# Variants of a nanobody against an eL8/eL30/eS12/Gadd45 domain

The site posed a problem of mixed chemistry. A binder had to pair with the exposed backbone and acidic side chains of a loop, cover the nonpolar groups beside them, and accommodate the polar end of a helix. The target was a ribosomal protein eL8/eL30/eS12/Gadd45 domain-containing protein from Clostridia, and the binder was a nanobody. All structures and binding effects described here were computed, and none was measured.

Target sequence: MDKFLNFLGLTKRAGKLLEGYNKCEEEMKRSKIYLFIFSNSISNRSKDKFVKYCEQYDIPYIDNFSKEELGYSVGRCEINILGVTDENMAEKLLSYSNNN

Starting nanobody: QVQLQESGGGLVQAGGSLRLSCAASGRTSGLRLMGWYRQAPGKEREFVATILWTGITNYADSVKGRFTISRDNAKNTVYLQMNSLKPEDTAVYYCAAFGNSLTGINTGPPSEVAYWGQGTQVTVSS

Co-folded model of the target and the binder:
């Protein structure tokens, strides 16, 4: 089992995971997001908006998982966008990506 | 715009050591992932090591246990300590910095690199 995907489940249970386009869009106006995770099938229009925001505020992102893999890790069929709202958890997620 | 400048390359006998440095200047905010790549004559540029701003590292299998990457965030400088050098380590070594897309963080494919240095030659004689 992928350590990154398992830790996404923990991130959700801790209340530090934004799920979906609308939630991420609303919250990025109000507070800091430390990591975005996109599915590899997200539409260009949706992705471009968040990527522009990431470039403006130096926010890291990854996009190498399918929408089904991301969805399953958080108890859904699929999902295209996740946002991590805790700095330590974002760093932990990136550590699993860098070590695997 | 980010500029990367490598130093510390040279000629060394097999079994020897070298330490490479890479100083970053310009817009260095947000440089979370930096690393080293190398290109031997007639070969494609290949991943050597990466380091996150937090100190977490990743290495190519061919250099594990011999090379150590480190960084000094206050100086915007990344180092590569190369020990137990072999003739097959002969290459031009390039400093690399990534933008905010970190998809290639584990393997660091060259296509994911946002900024390259000019390279420094490392030659290991037998």
């Amino acid at each position: 089992m992928d350590k990154f995907l398992n830790f996404l489940g923990l991130t959700k249970r801790a209340g530090k995971l934004l799920e979906g386009y609308n939630k991420c869009e609303e919250e990025m106006k109000r507070s800091k997001i430390y990591l975005f995770i996109f599915s590899n099938s997200i539409s260009n229009r949706s992705k471009d908006k968040f990527v522009k925001y990431c470039e403006q505020y130096d926010i890291p992102y990854i996009d190498n998982f399918s929408k089904e893999e991301l969805g399953y890790s958080v108890g859904r069929c699929e999902i295209n966008i996740l946002g991590v709202t805790d700095e330590n958890m974002a760093e932990k997620l990136l550590s699993y990506s860098n070590n695997n | 715009q980010v500029q990367l400048q490598e130093s510390g390359g040279g000629l060394v006998q097999a079994g020897g050591s070298l330490r490479l440095s890479c100083a970053a200047s310009g817009r260095t905010s947000g440089l979370r992932l930096m690393g080293w790549y190398r290109q031997a004559p007639g070969k494609e540029r290949e991943f050597v090591a990466t380091i996150l701003w937090t100190g977490i590292t990743n290495y190519a299998d061919s250099v594990k246990g011999r090379f150590t990457i480190s960084r000094d965030n206050a100086k915007n400088t990344v180092y590569l300590q190369m020990n137990s050098l072999k003739p097959e380590d002969t290459a031009v070594y390039y400093c690399a910095a990534f933008g905010n897309s970190l998809t290639g963080i584990n393997t660091g494919p060259p296509s994911e690199v946002a900024y390259w240095g000019q390279g420094t030659q490392v030659t290991v004689s037998s």

Numbering runs sequentially along each chain and follows no antibody scheme. In the starting model, CDR1 met target Asp58 and Pro60, while CDR2 lay against the target helix from Glu91 to Asn98. CDR3 paired its backbone with target Tyr61 and reached the end of that helix. Each variant was made from, and compared with, the current lead, initially this starting design.

## 1. T103R

Predicted affinity fell with T103R. In CDR3, Thr103 had hydrogen-bonded to both the backbone and side chain of target Asp63 and rested against Asn64. The long arginine side chain probably could not reproduce this short-range fit, although the variant gave no reliable model of the complex.

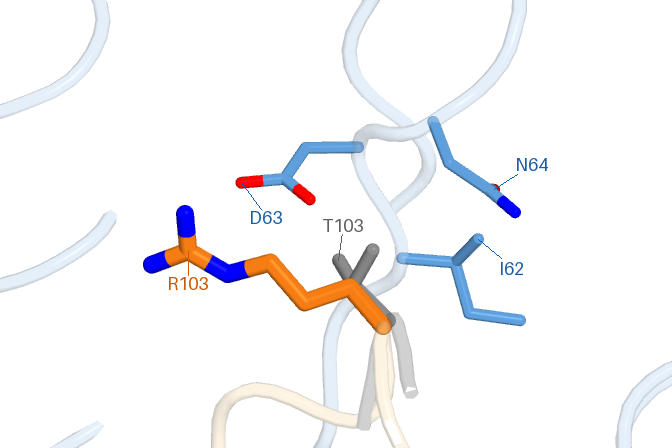
T103R, with the old side chain in gray, the new one in orange, and target Ile62, Asp63 and Asn64 in blue. Throughout, dashed lines are the polar contacts of just the one model drawn; the description keeps to bonds found in a majority of the models.

## 2. R27D/I56V/L102Y

R27D/I56V/L102Y underperformed by a wide margin in silico. Binder Arg27 had formed a salt bridge with target Asp58, binder Ile56 had touched target Ser95, and binder Leu102 had packed against target Pro60 and Leu94. Charge repulsion at position 27 and crowding at 102 were plausible causes, but the new pose was uncertain and the edits could not be separated.

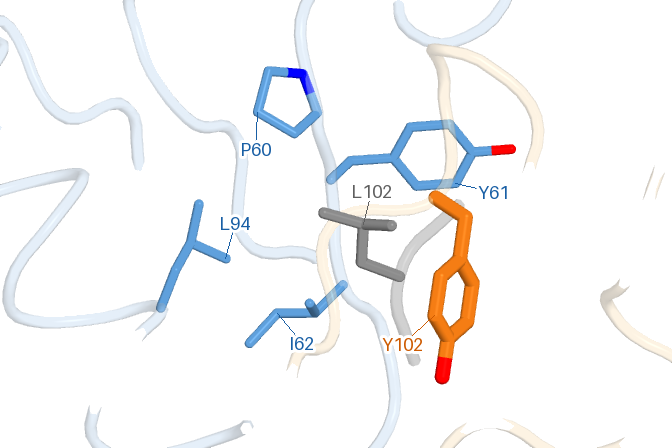
L102Y near target Pro60, Tyr61, Ile62 and Leu94, with the variant superimposed on the earlier pose.

## 3. S29D/T57N/N106G

Computed binding went down sharply with S29D/T57N/N106G. Binder Ser29 and Thr57 had only grazed the target, whereas Asn106 in CDR3 had hydrogen-bonded to the backbone of target Ser97, Asn98 and Asn99. Glycine has no side chain to offer this helix end, and aspartate at 29 may have repelled target Asp58. Neither idea could be checked against a dependable structure.

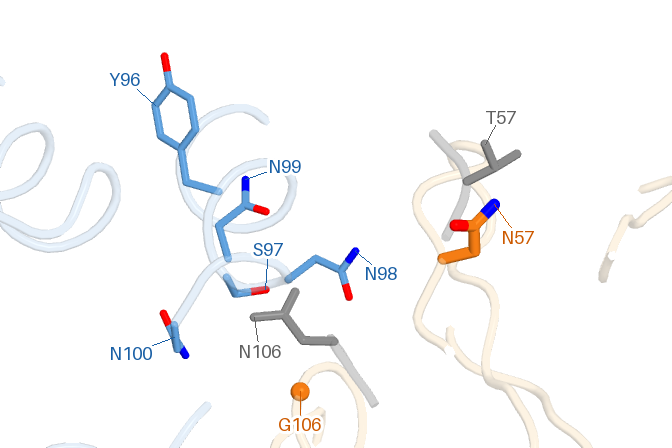
N106G and T57N beside target Tyr96 through Asn100.

## 4. S29T/L52F/T103I

S29T/L52F/T103I was predicted to be very harmful. Isoleucine removed the hydroxyl that binder Thr103 had presented to target Asp63. In CDR2, phenylalanine enlarged a leucine already in contact with target Leu94 and Asn98. Either might have mattered more than the peripheral edit at 29, but the resulting contacts were unresolved.

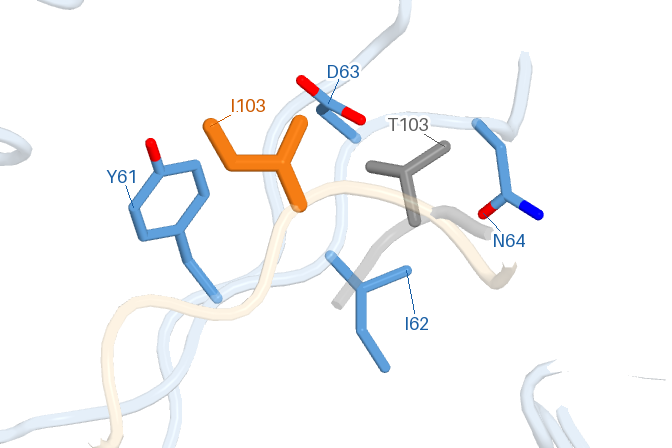
T103I with target Tyr61, Ile62, Asp63 and Asn64.

## 5. S29T/T50S/I105L

S29T/T50S/I105L lowered predicted affinity. Binder Thr50 had hydrogen-bonded to target Asn98, and binder Ile105 had lain against target Ser97 and Asn98. All three edits preserved chemical class, which suggested that side-chain shape mattered at one or more positions. The model was too uncertain to show where.

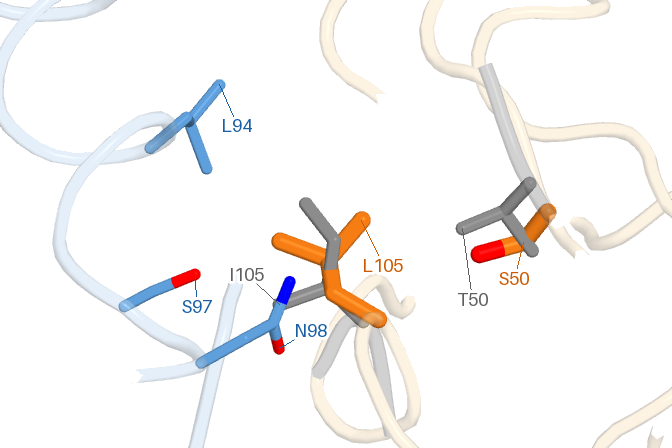
I105L and T50S near target Leu94, Ser97 and Asn98.

## 6. I105H

With I105H, predicted affinity fell steeply. The edit put a flat, polar ring in place of the branched hydrocarbon that had met target Ser97 and Asn98. The variant could not be placed with confidence, so poorer packing against the helix end remained an inference.

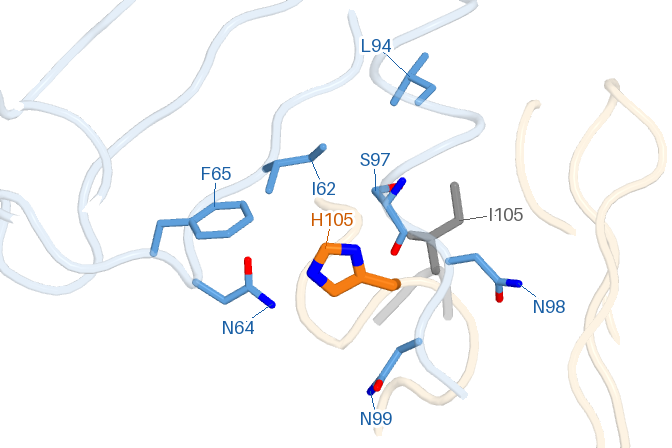
I105H among target residues including Ile62, Phe65, Leu94, Ser97 and Asn98.

## 7. R27I

R27I underperformed the current lead in silico. Isoleucine could not form the salt bridge that had linked this CDR1 position to target Asp58. Although no trustworthy pose emerged, the single edit suggested that the charge pair contributed to the interface.

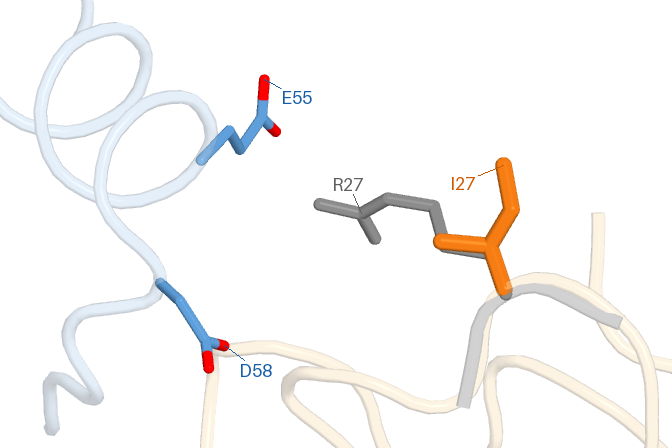
R27I beside target Glu55 and Asp58.

## 8. S101W/I105Y/N106S

S101W/I105Y/N106S sent computed binding far down. In CDR3, Ser101 had touched target Tyr61, while binder Ile105 and Asn106 had engaged the helix end. Two large rings may have crowded the interface, and serine may have been too short to replace the asparagine's hydrogen bonds. The new geometry remained undetermined.

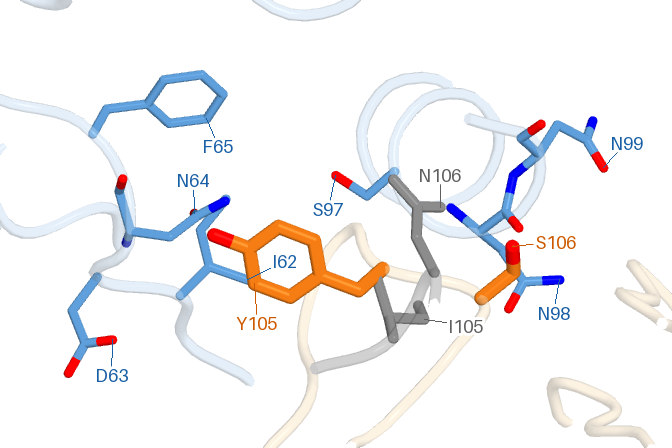
N106S and I105Y, overlaid on the earlier pose, near target Ile62 through Phe65 and Ser97 through Asn99.

## 9. I105T

I105T was predicted to be strongly harmful. Threonine kept the branching of isoleucine but offered less nonpolar surface to target Ser97 and Asn98. No reliable complex was obtained. Together with I105H, the result suggested that this position preferred a hydrocarbon side chain despite its polar neighbors.

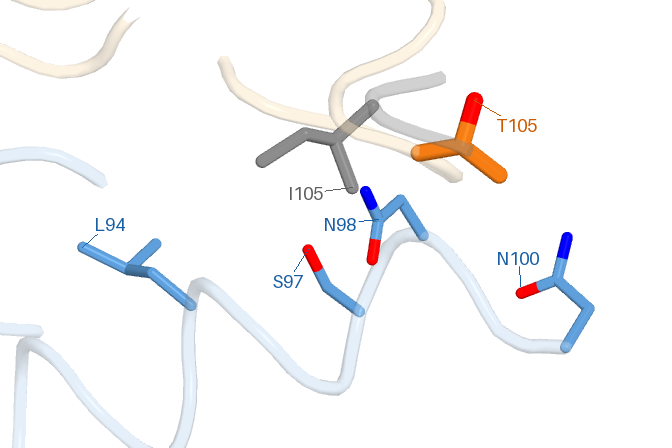
I105T with target Leu94, Ser97, Asn98 and Asn100.

## 10. T103W

A large fall in predicted affinity followed T103W. As with arginine, a compact hydrogen-bonding residue beside target Asp63 gave way to a much larger one. Limited room was a reasonable explanation, though the pose was unsettled. The starting design remained the current lead.

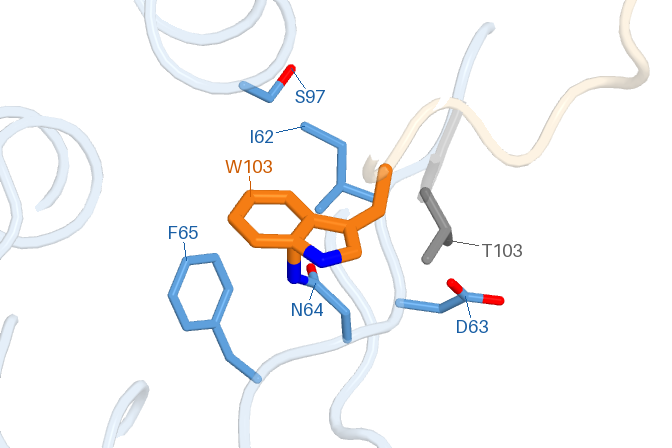
T103W near target Ile62 through Phe65 and Ser97.

## 11. R32F

Predicted affinity rose sharply with R32F, which became the current lead. In CDR1, Arg32 had hydrogen-bonded to the backbone of target Asp58 and touched Pro60. Phenylalanine instead packed across target Asp58, Ile59 and Pro60, suggesting that this patch suited a broad nonpolar face better than a flexible cation. Binder Asn100 gained a hydrogen bond to the backbone of target Ile59, while losing one to Glu55 and its packing against Asp58.

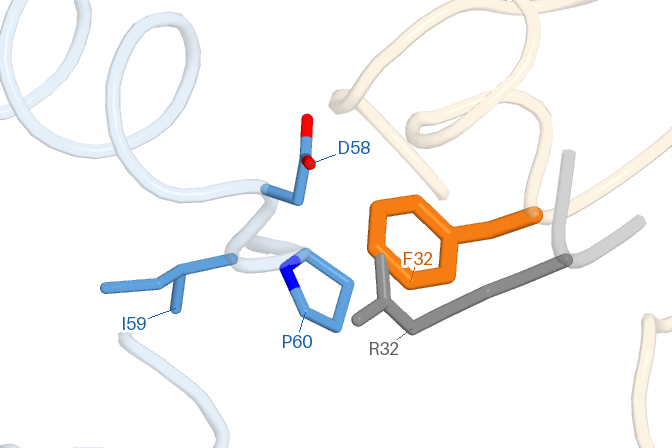
R32F with target Asp58, Ile59 and Pro60.

## 12. S29Y/L102Y/N106H

S29Y/L102Y/N106H greatly underperformed the current lead in silico. Binder Ser29 had been hydrogen-bonded to target Asp58, binder Leu102 had contacted target Pro60 and Leu94, and binder Asn106 had bonded to the backbone of target Ser97 and Asn99. The replacements could not be positioned reliably. Tyrosine at 102 and loss of Asn106 had each accompanied earlier large declines, but neither was tested alone.

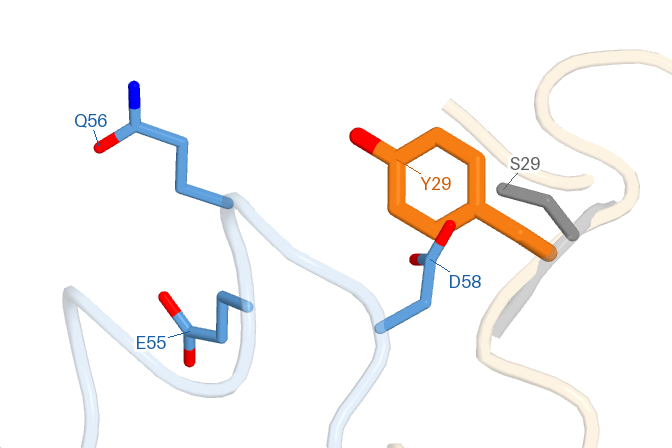
S29Y near target Glu55, Gln56 and Asp58, with the variant placed on the earlier pose.

## 13. L102V

L102V was predicted to be helpful and was carried forward. Valine retained the backbone pairing with target Tyr61 and the contact with Pro60, but touched Ile62 in place of Leu94. Its compact, beta-branched side chain favors an extended backbone, which may have suited the strand-like pairing here.

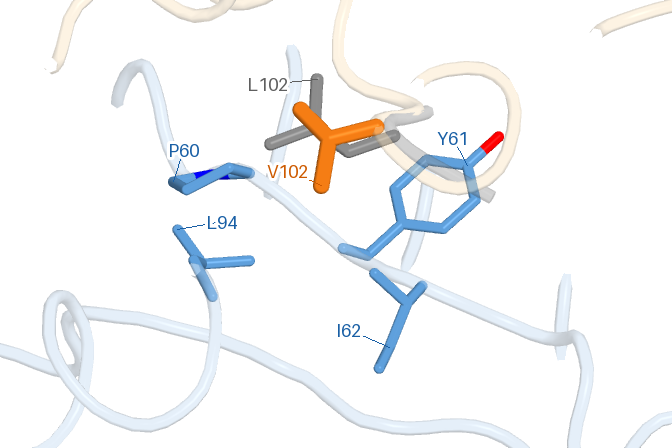
L102V among target Pro60, Tyr61, Ile62 and Leu94.

## 14. S101K

Computed binding went down with S101K, and the current lead was kept. Lysine preserved the contact with target Tyr61 and added a salt bridge to Asp63. However, binder Thr103 lost its hydrogen bonds to that aspartate, and binder Val102 lost contact with target Ile62. Lysine and threonine apparently competed for one partner, so that the salt bridge cost more than it returned.

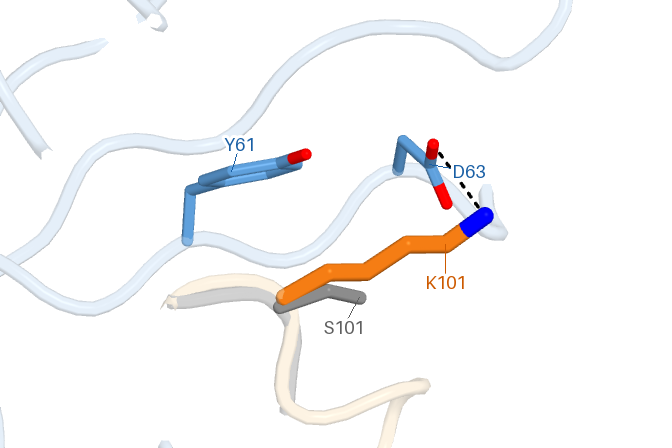
S101K beside target Tyr61 and Asp63.

## 15. S101K/T103P/G108R

S101K/T103P/G108R outperformed the current lead in silico and replaced it. Binder Lys101 again formed a salt bridge with target Asp63, while Pro103 gave up the threonine's hydrogen bonds and only brushed target Asn98. Binder Arg108 hydrogen-bonded to target Asn98, where glycine had made no steady contact. Binder Asn58 also gained a bond to the backbone of that residue, and binder Val102 shifted from target Ile62 to Leu94.

Because S101K alone had lowered predicted affinity, the gain required at least one companion edit. Proline may have relieved competition for Asp63 or stiffened the loop, and arginine may have added an anchor, but their contributions were not isolated.

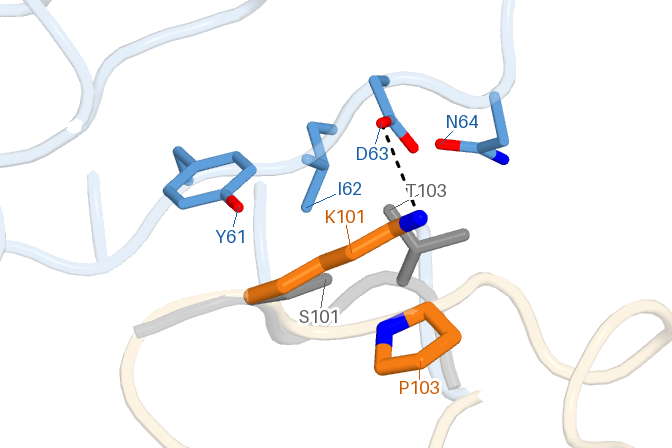
T103P and S101K with target Tyr61 through Asn64.

## 16. K101N

K101N was predicted to be harmful, so lysine was retained. Asparagine still lay against target Tyr61 but replaced the salt bridge to Asp63 with a neutral hydrogen bond. With other contacts unchanged, this suggested that the positive charge was useful in the remodelled loop.

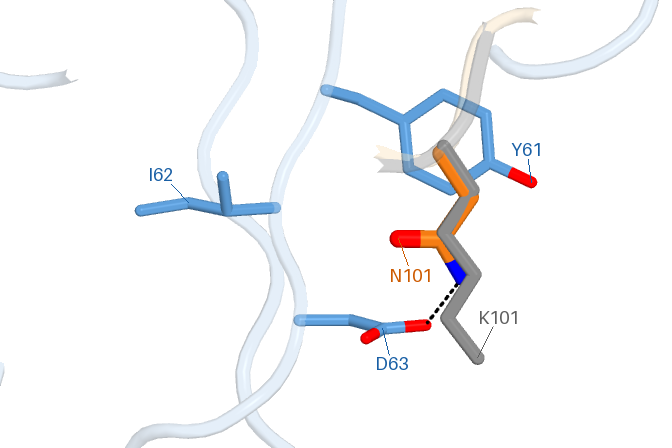
K101N near target Tyr61, Ile62 and Asp63.

## 17. S29Y

S29Y left predicted affinity about the same and was not carried forward. Tyrosine exchanged the serine's hydrogen bond to target Asp58 for packing against it. The backbone of binder Gly30 gained a hydrogen bond to that aspartate, as did binder Asn100, which also packed against target Ile59. Binder Arg27 lost its salt bridge, and the gains and losses appeared to cancel.

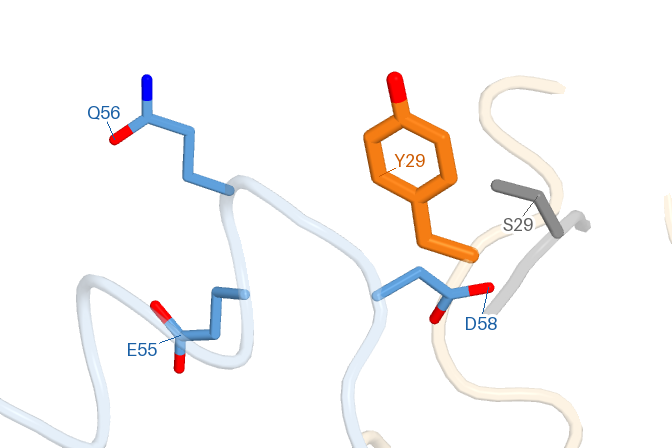
S29Y beside target Glu55, Gln56 and Asp58.

## The resulting design and what the site favored

The best design overall was variant 15, which carried R32F/S101K/L102V/T103P/G108R and far outperformed the starting nanobody in silico. Its interface was modelled with confidence.

Final nanobody: QVQLQESGGGLVQAGGSLRLSCAASGRTSGLFLMGWYRQAPGKEREFVATILWTGITNYADSVKGRFTISRDNAKNTVYLQMNSLKPEDTAVYYCAAFGNKVPGINTRPPSEVAYWGQGTQVTVSS

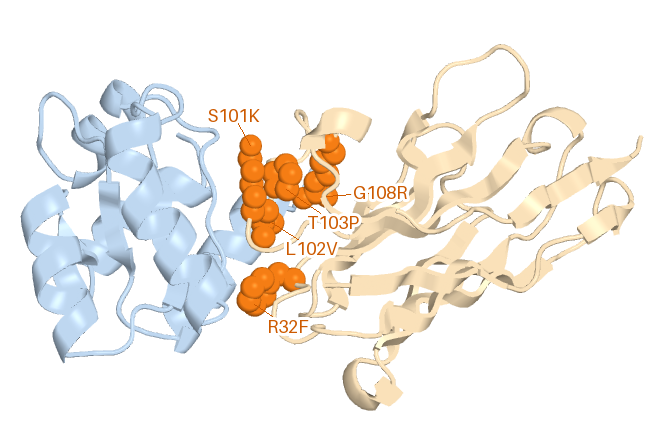
The final complex, with the target in pale blue, the binder in pale orange, and side chains that differ from the start as orange spheres.

Along the target loop, the predictions favored phenylalanine at binder position 32 over Ile59 and Pro60, and a compact valine at 102, with binder residues 100 and 102 pairing their backbones with target Tyr61. They also favored positive charges opposite the aspartates: binder Arg27 for target Asp58, and binder Lys101 for target Asp63. The lysine helped only in the loop that also carried Pro103 and Arg108.

Along the target helix, the preferred model kept binder Leu52, Trp53, Thr54 and Ile56 against the stretch from Glu91 to Asn98. Binder Ile105 supplied nonpolar packing at its end, where binder Asn58 and Arg108 hydrogen-bonded to target Asn98.

The predictions argued against polar replacements at binder position 105, large side chains at 103, and replacing Arg27 with a nonpolar residue. Tyrosine at 102 and replacements of Asn106 were suspect on weaker evidence, having appeared only in combinations. A new salt bridge was also disfavored where it displaced a neighbor's hydrogen bonds without further changes to the loop.